# Nanobody recognition of a PIN domain-containing protein from Bacillota

Target sequence: MEYISSDTNVWIDFSVIGRTELPFRLPYTYIMNSDAIDDELLSPVGLCSELLRCGLVSVDLTIEEFDLAEEFGPRYPQLSIYDRIALAIAKVRKIVLLTGDGALRKAAKCESTLRRRQLQRLP

Starting nanobody, numbered sequentially along its chain: QVQLQESGGGLVQPGGSLRLSCAASGLISSINVMSWYRQAPGKERELVATTISFSSSTQYADSVKGRFTISRDNAKNTVSLQMNSLKPEDTAVYYCNLREWRGSTAEDYWGQGTQVTVSS

Computed backbone of the complex, before any changes:
Amino acid sequence: MEYISSDTNVWIDFSVIGRTELPFRLPYTYIMNSDAIDDELLSPVGLCSELLRCGLVSVDLTIEEFDLAEEFGPRYPQLSIYDRIALAIAKVRKIVLLTGDGALRKAAKCESTLRRRQLQRLP
Amino acid sequence: QVQLQESGGGLVQPGGSLRLSCAASGLISSINVMSWYRQAPGKERELVATTISFSSSTQYADSVKGRFTISRDNAKNTVSLQMNSLKPEDTAVYYCNLREWRGSTAEDYWGQGTQVTVSS
Repeated sequence: MEYISSDTNVWIDFSVIGRTELPFRLPYTYIMNSDAIDDELLSPVGLCSELLRCGLVSVDLTIEEFDLAEEFGPRYPQLSIYDRIALAIAKVRKIVLLTGDGALRKAAKCESTLRRRQLQRLP
Repeated sequence: QVQLQESGGGLVQPGGSLRLSCAASGLISSINVMSWYRQAPGKERELVATTISFSSSTQYADSVKGRFTISRDNAKNTVSLQMNSLKPEDTAVYYCNLREWRGSTAEDYWGQGTQVTVSS
């Protein structure tokens, strides 16, 4: 089972085009920090429930990951705490980061968090 | 706006115990740190104990290890400090602090403080 760290914006993007199911057709398990889910997947109503039903996995933040996310603050001041957490999870767990945000993608490249595979941005 | 309400301070004999409580109200992010600080007259405010919203990890000042226990109720955003084996040097105003992360930066909130007096 191959795991992929995901940010909030990528799921909002799929929701906007009405294709939230598309990433789940691929043989990956998408994870997202539980705190980011709770704080950022508030709208549109029903998106969080739909993603979880499709197979999005909520994961707890570790101290190591939080410390790394804080370390990212000065390096990437444009990124929110939740973006830095998605990046930290990808780096610590050595998994690919799926994002629709150019700034987060650039930060991920700098941190070398994308290992064997990088999902292309879907249409 | 986050508001913090402390309670449980008072006067106690050396060797006694007190339990402080701090309730946070308002819209609070899921990622936050709640701490107890104290300040004795003529001294700087010092960290006493820290707890984190997403972890069971705790941290204590060396001077209180083994005597004080911090605990947290995430559902109520309430933190408590059980203070045992109290000494005169524990006399101080105890402050609750909440640090939360919203966006790219952290914000700090402080309670009004509660007096703890350990008198021989």

All structures and binding effects reported here were computed rather than measured.

## The CDR loops and the target's Asp35 and Ile63

The first design was S30L + I31V in CDR1. Ser30 had hydrogen-bonded to the target's Asp39, while Ile31 lay against its Asp35, Phe66, Tyr82 and Ile85. The swaps made predicted binding far weaker, leaving no reliable pose. Losing a hydroxyl beside acidic residues or shortening a nonpolar contact could each have contributed.

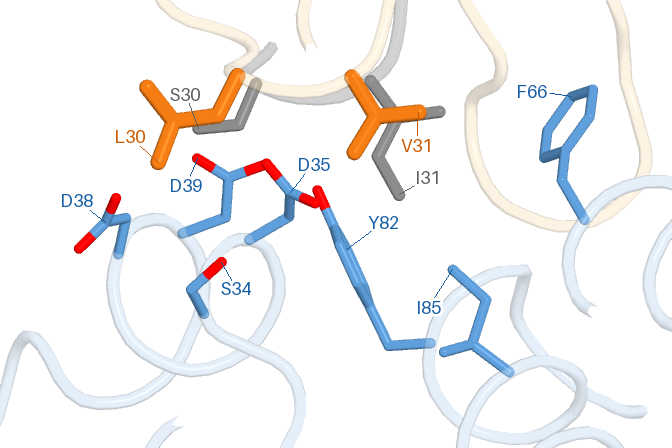
S30L + I31V overlaid on the earlier pose near Asp35, Asp39 and Phe66, with old side chains gray, new ones orange and target residues blue. Here and below, any dashes link polar atoms that lie close in one sampled model; the text counts only contacts that most of the models share.

In S57T + S104G, the replaced serines had contacted the target's Ile63 and, through the binder's backbone, Arg84, respectively. This design was predicted to underperform the incumbent, still the starting sequence, by a wide margin. It could not be placed confidently, and the cause remained unclear.

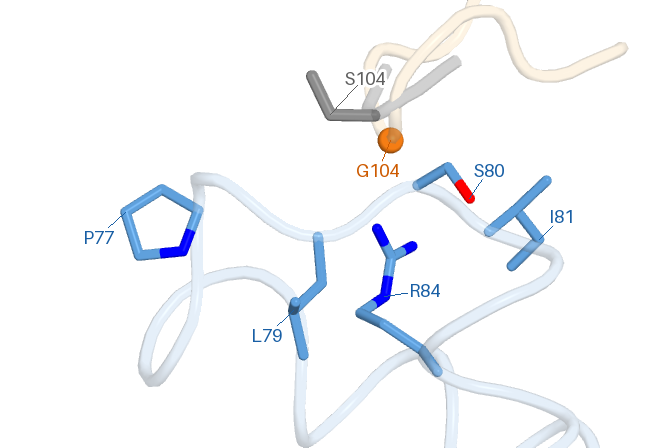
S104G overlaid on the earlier pose near the target's Pro77, Ile81 and Arg84.

I31K + F54L changed the isoleucine beside the target's Phe66 and Tyr82, and the phenylalanine resting on its Leu61, Ile63 and Phe66. The variant behaved as a severely compromised binder in the models, with no dependable pose. Lysine may have brought a charge into largely nonpolar surroundings.

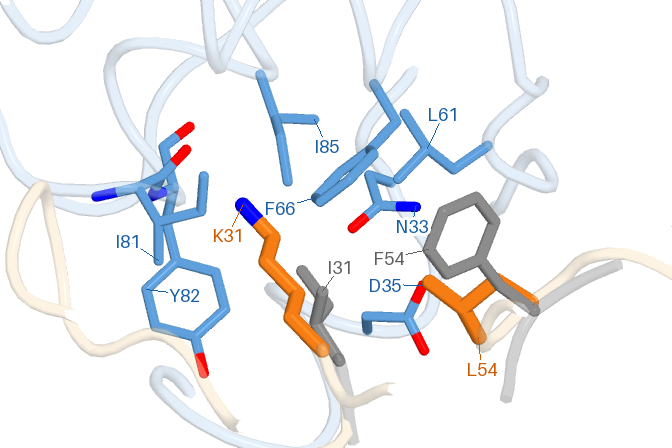
I31K + F54L overlaid on the earlier pose near the target's Leu61, Phe66 and Tyr82.

S57K + G103L replaced a serine touching the target's Ile63 and a glycine hydrogen-bonded to its Ile81, backbone to backbone. The pair made computed binding much weaker, and the pose was uncertain. Either larger side chain might have fitted poorly.

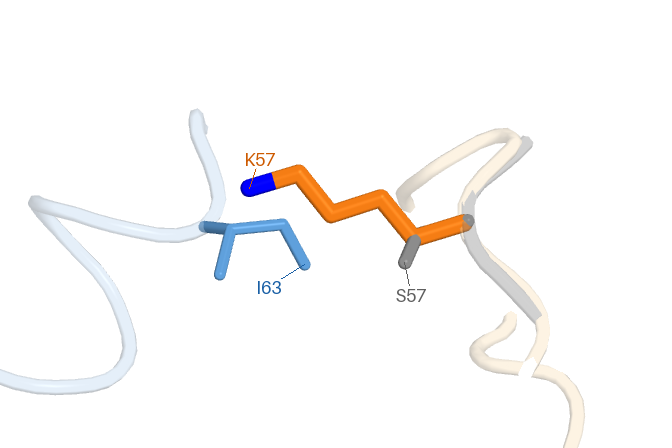
S57K overlaid on the earlier pose beside the target's Ile63.

I52V + S55T altered two CDR2 residues at the target's Ile63, which Ile52 grazed and Ser55 contacted more fully. This design was predicted to fall far behind the incumbent. No convincing pose emerged, although valine's shorter reach was one possible cause.

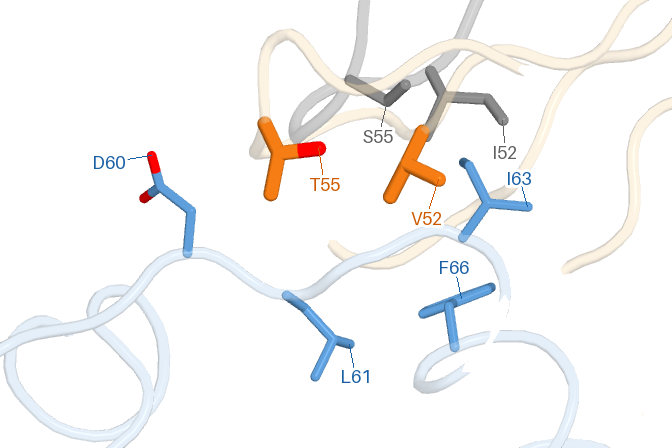
I52V + S55T near the target's Leu61, Ile63 and Phe66.

F54L + S57R changed the ring covering the target's Leu61, Ile63 and Phe66, and the serine beside Ile63. The variant was modelled as a greatly impaired binder without a settled orientation. Both designs containing Leu54 had now fared badly, as had all three replacing Ser57, but no swap was isolated.

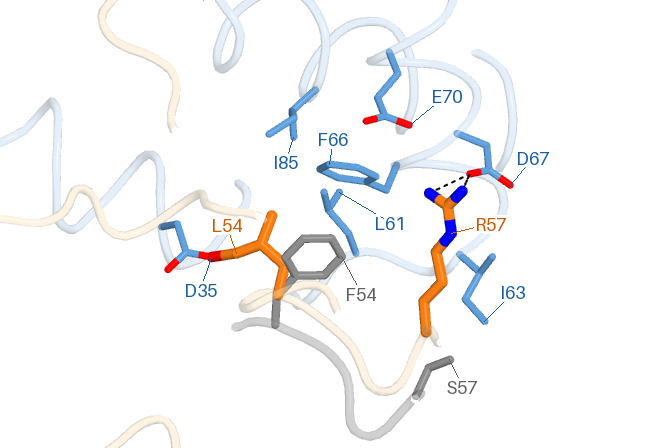
F54L + S57R near the target's Leu61, Ile63 and Phe66.

In S29H + S55R, Ser29 had only brushed the target's Asp39 and Tyr82, whereas Ser55 sat against its Ile63. The swaps made expected binding far weaker. Without a trustworthy pose, crowding by the larger side chains remained a conjecture.

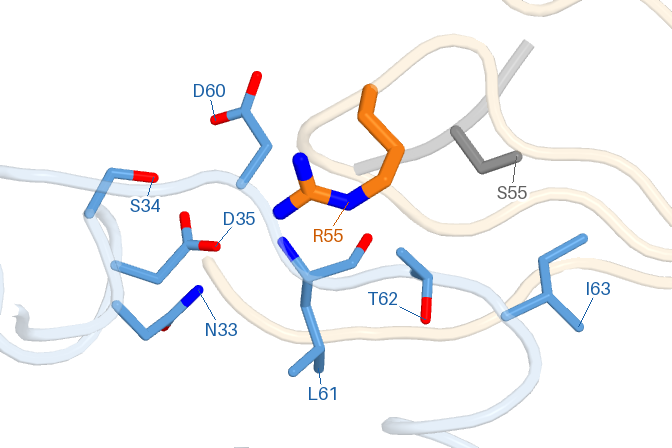
S55R near the target's Asp60, Leu61 and Ile63.

## The tip of CDR3 and the target's acidic helix

G103N + S104R replaced two CDR3 residues whose backbones hydrogen-bonded to the target's Ile81 and Arg84, respectively. This design was predicted to roughly match the incumbent and was not retained. Asn103 kept the Ile81 bond, while Arg104 bonded to the backbone of the target's Gln78 instead. One polar contact apparently compensated for another.

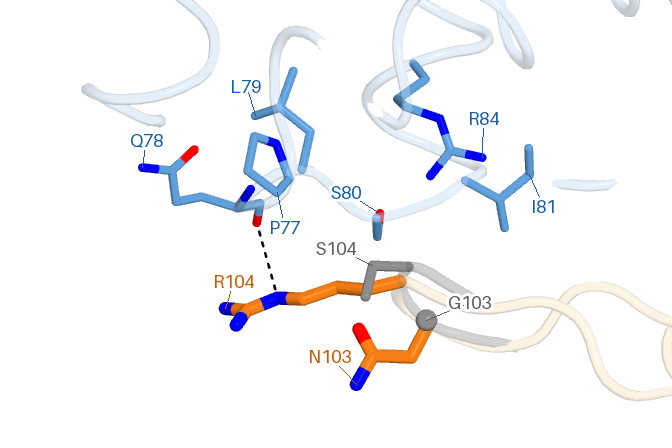
G103N + S104R near the target's Gln78, Ile81 and Arg84.

S30R + I52L changed the serine contacting the target's Asp35 and Asp39, and the isoleucine at the edge of its Ile63. The variant behaved as an improved binder in the predictions and became the incumbent. Arg30 lay along the target's Asp35, Asp38 and Asp39, forming a salt bridge with Asp38. Leu52 settled against Ile63, which the binder's Phe54 no longer touched, and the binder's Val33 reached the target's Phe66. Charge complementarity and closer nonpolar packing may both have helped.

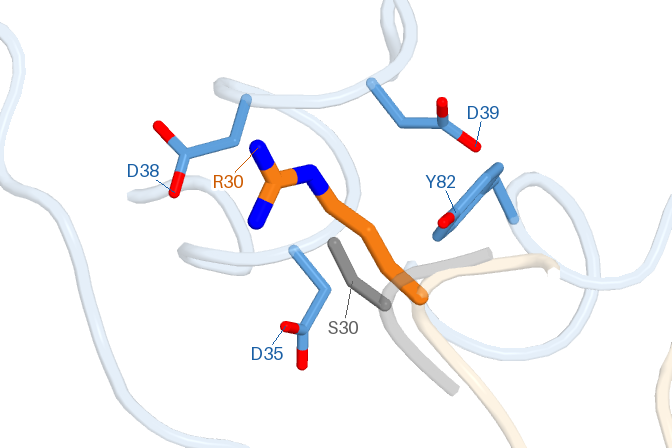
S30R beside the target's Asp35, Asp38 and Asp39.

## Binder position 54 and its neighbours

On this background, I31N + F54M replaced the isoleucine among the target's Asp35, Phe66, Tyr82 and Ile85, and the ring on its Leu61 and Phe66. The pair made predicted binding much weaker, with no reliable pose. Asparagine plausibly suited the nonpolar neighbours poorly, though methionine's share was unknown.

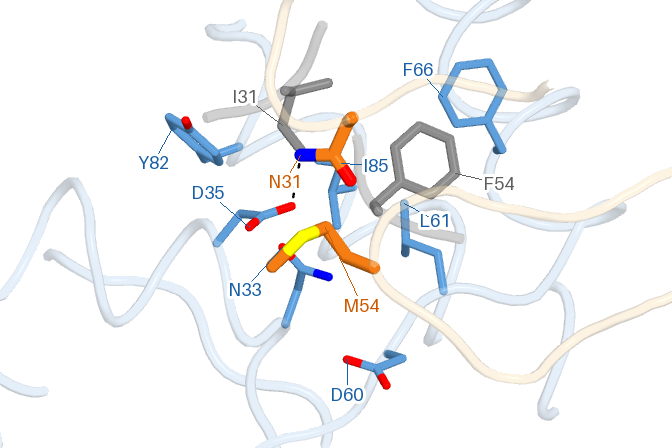
I31N + F54M near the target's Leu61, Phe66 and Tyr82.

V33I + F54W enlarged two residues touching the target's Phe66, with Phe54 also reaching its Leu61. This design was computed to underperform the incumbent severely. Its placement was uncertain, but the added bulk may have overfilled the space around Phe66.

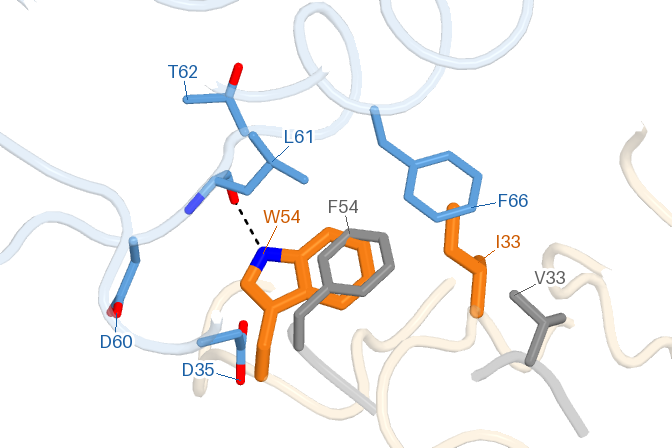
V33I + F54W near the target's Asp35, Leu61 and Phe66.

L52D + F54M changed the leucine on the target's Ile63 and the phenylalanine on its Leu61 and Phe66. The variant was modelled as a badly compromised binder lacking a credible pose. Burying a carboxylate against Ile63 would probably have been costly.

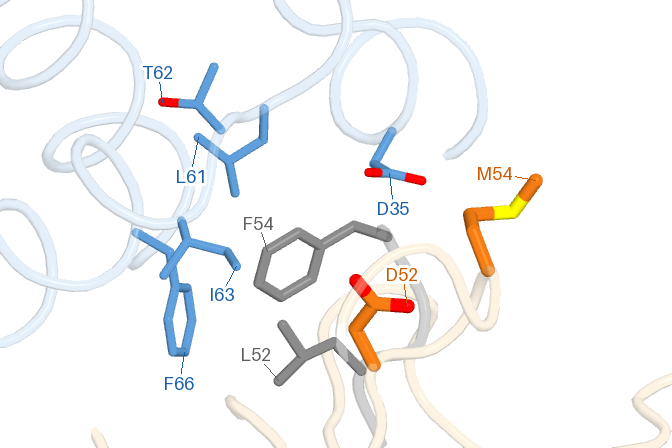
L52D + F54M overlaid on the earlier pose near the target's Leu61, Ile63 and Phe66.

V33A + F54T shrank the valine on the target's Phe66 and the ring on its Leu61 and Phe66. These swaps made predicted binding stronger and were carried forward. The pose shifted: Ala33 still touched Phe66, while Thr54 hydrogen-bonded to the target's Asp35. The binder's Thr50 reached the target's Ile63, Leu52 extended to Leu61, and Arg30 exchanged its salt bridge with Asp38 for one with Asp39. The smaller pair perhaps allowed a closer fit, with threonine supplying a hydroxyl that leucine, methionine and tryptophan lacked.

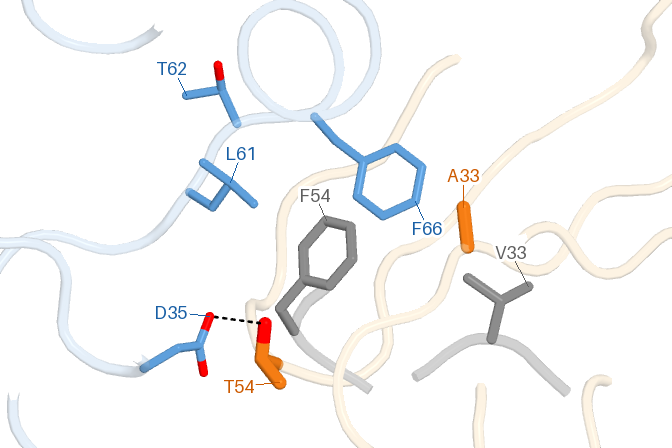
V33A + F54T near the target's Asp35, Leu61 and Phe66.

## The surface around the target's Phe66

I31L + W101F followed in the new incumbent, where Ile31 touched the target's Asp35 and Phe66, and Trp101 spanned its Phe66, Ala69, Glu70, Ile81 and Ile85. This design was predicted to underperform the incumbent. Leu31 left Phe66 for Ile81 and Tyr82, Phe101 missed Ile85, and the binder's Ser104 lost the target's Gly73. Both replacements may have filled this surface less well.

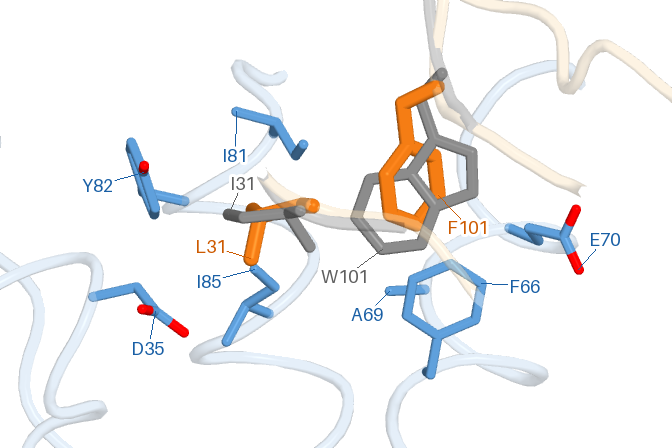
I31L + W101F near the target's Phe66, Ile81 and Ile85.

W101F + S104D changed that same broadly packed tryptophan and a serine now resting on the target's Gly73 and Pro77. The variant behaved as a poorer binder in the models. Phe101 again fell short of the target's Ile85, and Asp104 merely skimmed its neighbours, including the target's Arg84. Reduced packing was a plausible explanation.

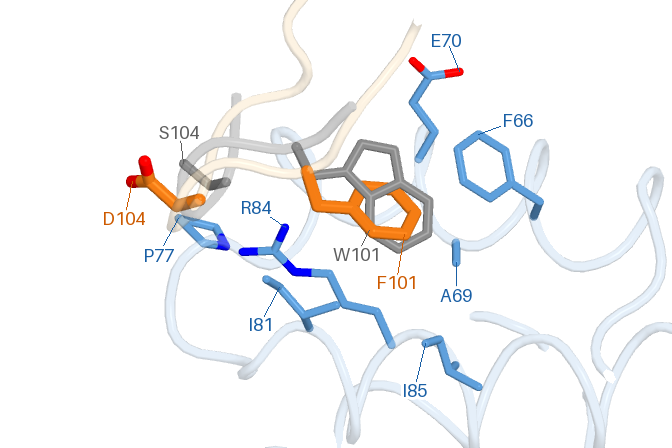
W101F + S104D near the target's Pro77, Arg84 and Ile85.

I31L + S53A replaced the isoleucine on the target's Asp35 and Phe66, and a serine with no persistent target contact. The pair made computed binding weaker. Leu31 traded Phe66 for the target's Tyr82 and Ile85, Ala53 remained unengaged, and the binder's Ser57 lost its hydrogen bond to the target's Ile63 backbone. Small shape changes seemingly disturbed contacts further away.

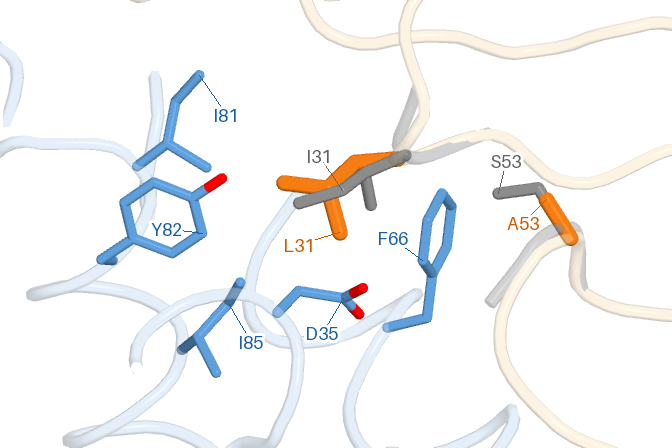
I31L + S53A near the target's Asp35, Phe66 and Tyr82.

I31L + A106D combined the same swap beside the target's Asp35 and Phe66 with replacement of an alanine touching its Glu70. This design was predicted to trail the incumbent. Leu31 kept only Phe66. Asp106 formed a salt bridge with the target's Arg84 but sat near the like-charged Glu70, while the binder's Gly103 and Ser104 lost contacts. Repulsion and lost packing may have outweighed the new bridge.

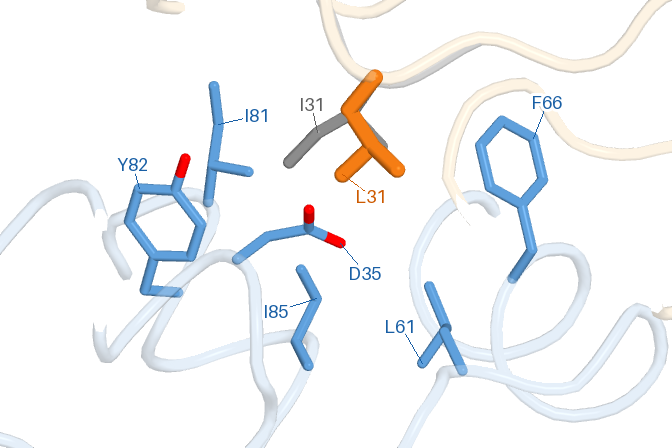
I31L near the target's Asp35, Phe66 and Tyr82.

In N32G + L52R, Asn32 had grazed the target's Phe66, whereas Leu52 was seated among its Leu61, Thr62, Ile63 and Phe66. The variant was modelled as a far poorer binder. Gly32 remained peripheral, and Arg52 formed a salt bridge with the target's Asp67 but gave up Leu61 and Thr62. The binder's Ile31 and Arg99 lost Phe66, and Ser57 its bond to Ile63. The charge pair probably could not offset the disrupted packing.

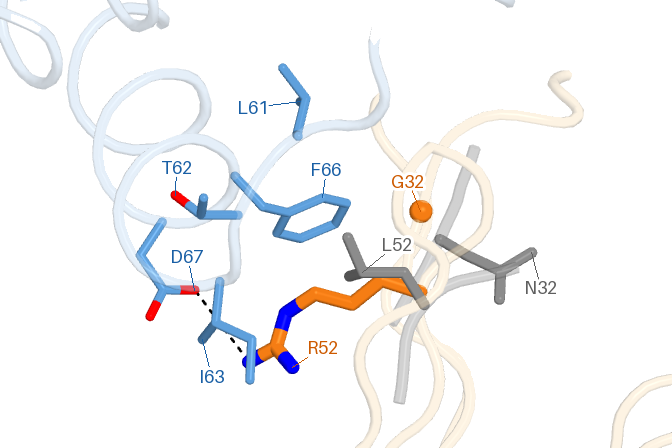
N32G + L52R near the target's Ile63, Phe66 and Asp67.

## The interface as a whole

The best design carried S30R + V33A + I52L + F54T. It was predicted to bind far better than the starting nanobody, with moderate confidence in its interface.

Final sequence: QVQLQESGGGLVQPGGSLRLSCAASGLISRINAMSWYRQAPGKERELVATTLSTSSSTQYADSVKGRFTISRDNAKNTVSLQMNSLKPEDTAVYYCNLREWRGSTAEDYWGQGTQVTVSS

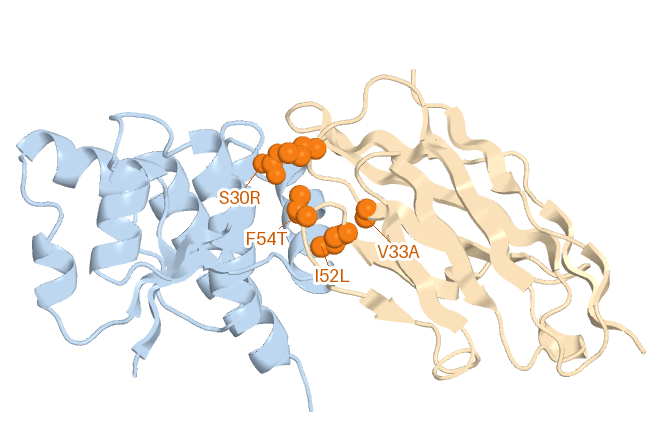
The final complex, with the target pale blue, the binder pale orange and side chains differing from the start as orange spheres.

The predictions favored nonpolar coverage of the target's Leu61, Ile63, Phe66, Ile81 and Ile85, supplied chiefly by the binder's Ile31, Leu52 and Trp101, with a small alanine at position 33. Around this core, the target's acids were met by complementary binder groups: Arg30 paired with Asp35 and Asp39, Thr54 hydrogen-bonded to Asp35, and Arg99 paired with Asp67 and Glu70. The binder's Ser55 and Ser57 bonded to the target's backbone at Leu61 and Ile63.

The models disfavored designs that replaced Ile31 or those two serines, put a charge at position 52, enlarged positions 33 and 54 together, reduced Trp101 to phenylalanine, or introduced aspartate at 104 or 106. Because swaps were always paired, these preferences remained inferences. Overall, the predictions favored salt bridges at the rim, provided that the nonpolar core stayed closely packed.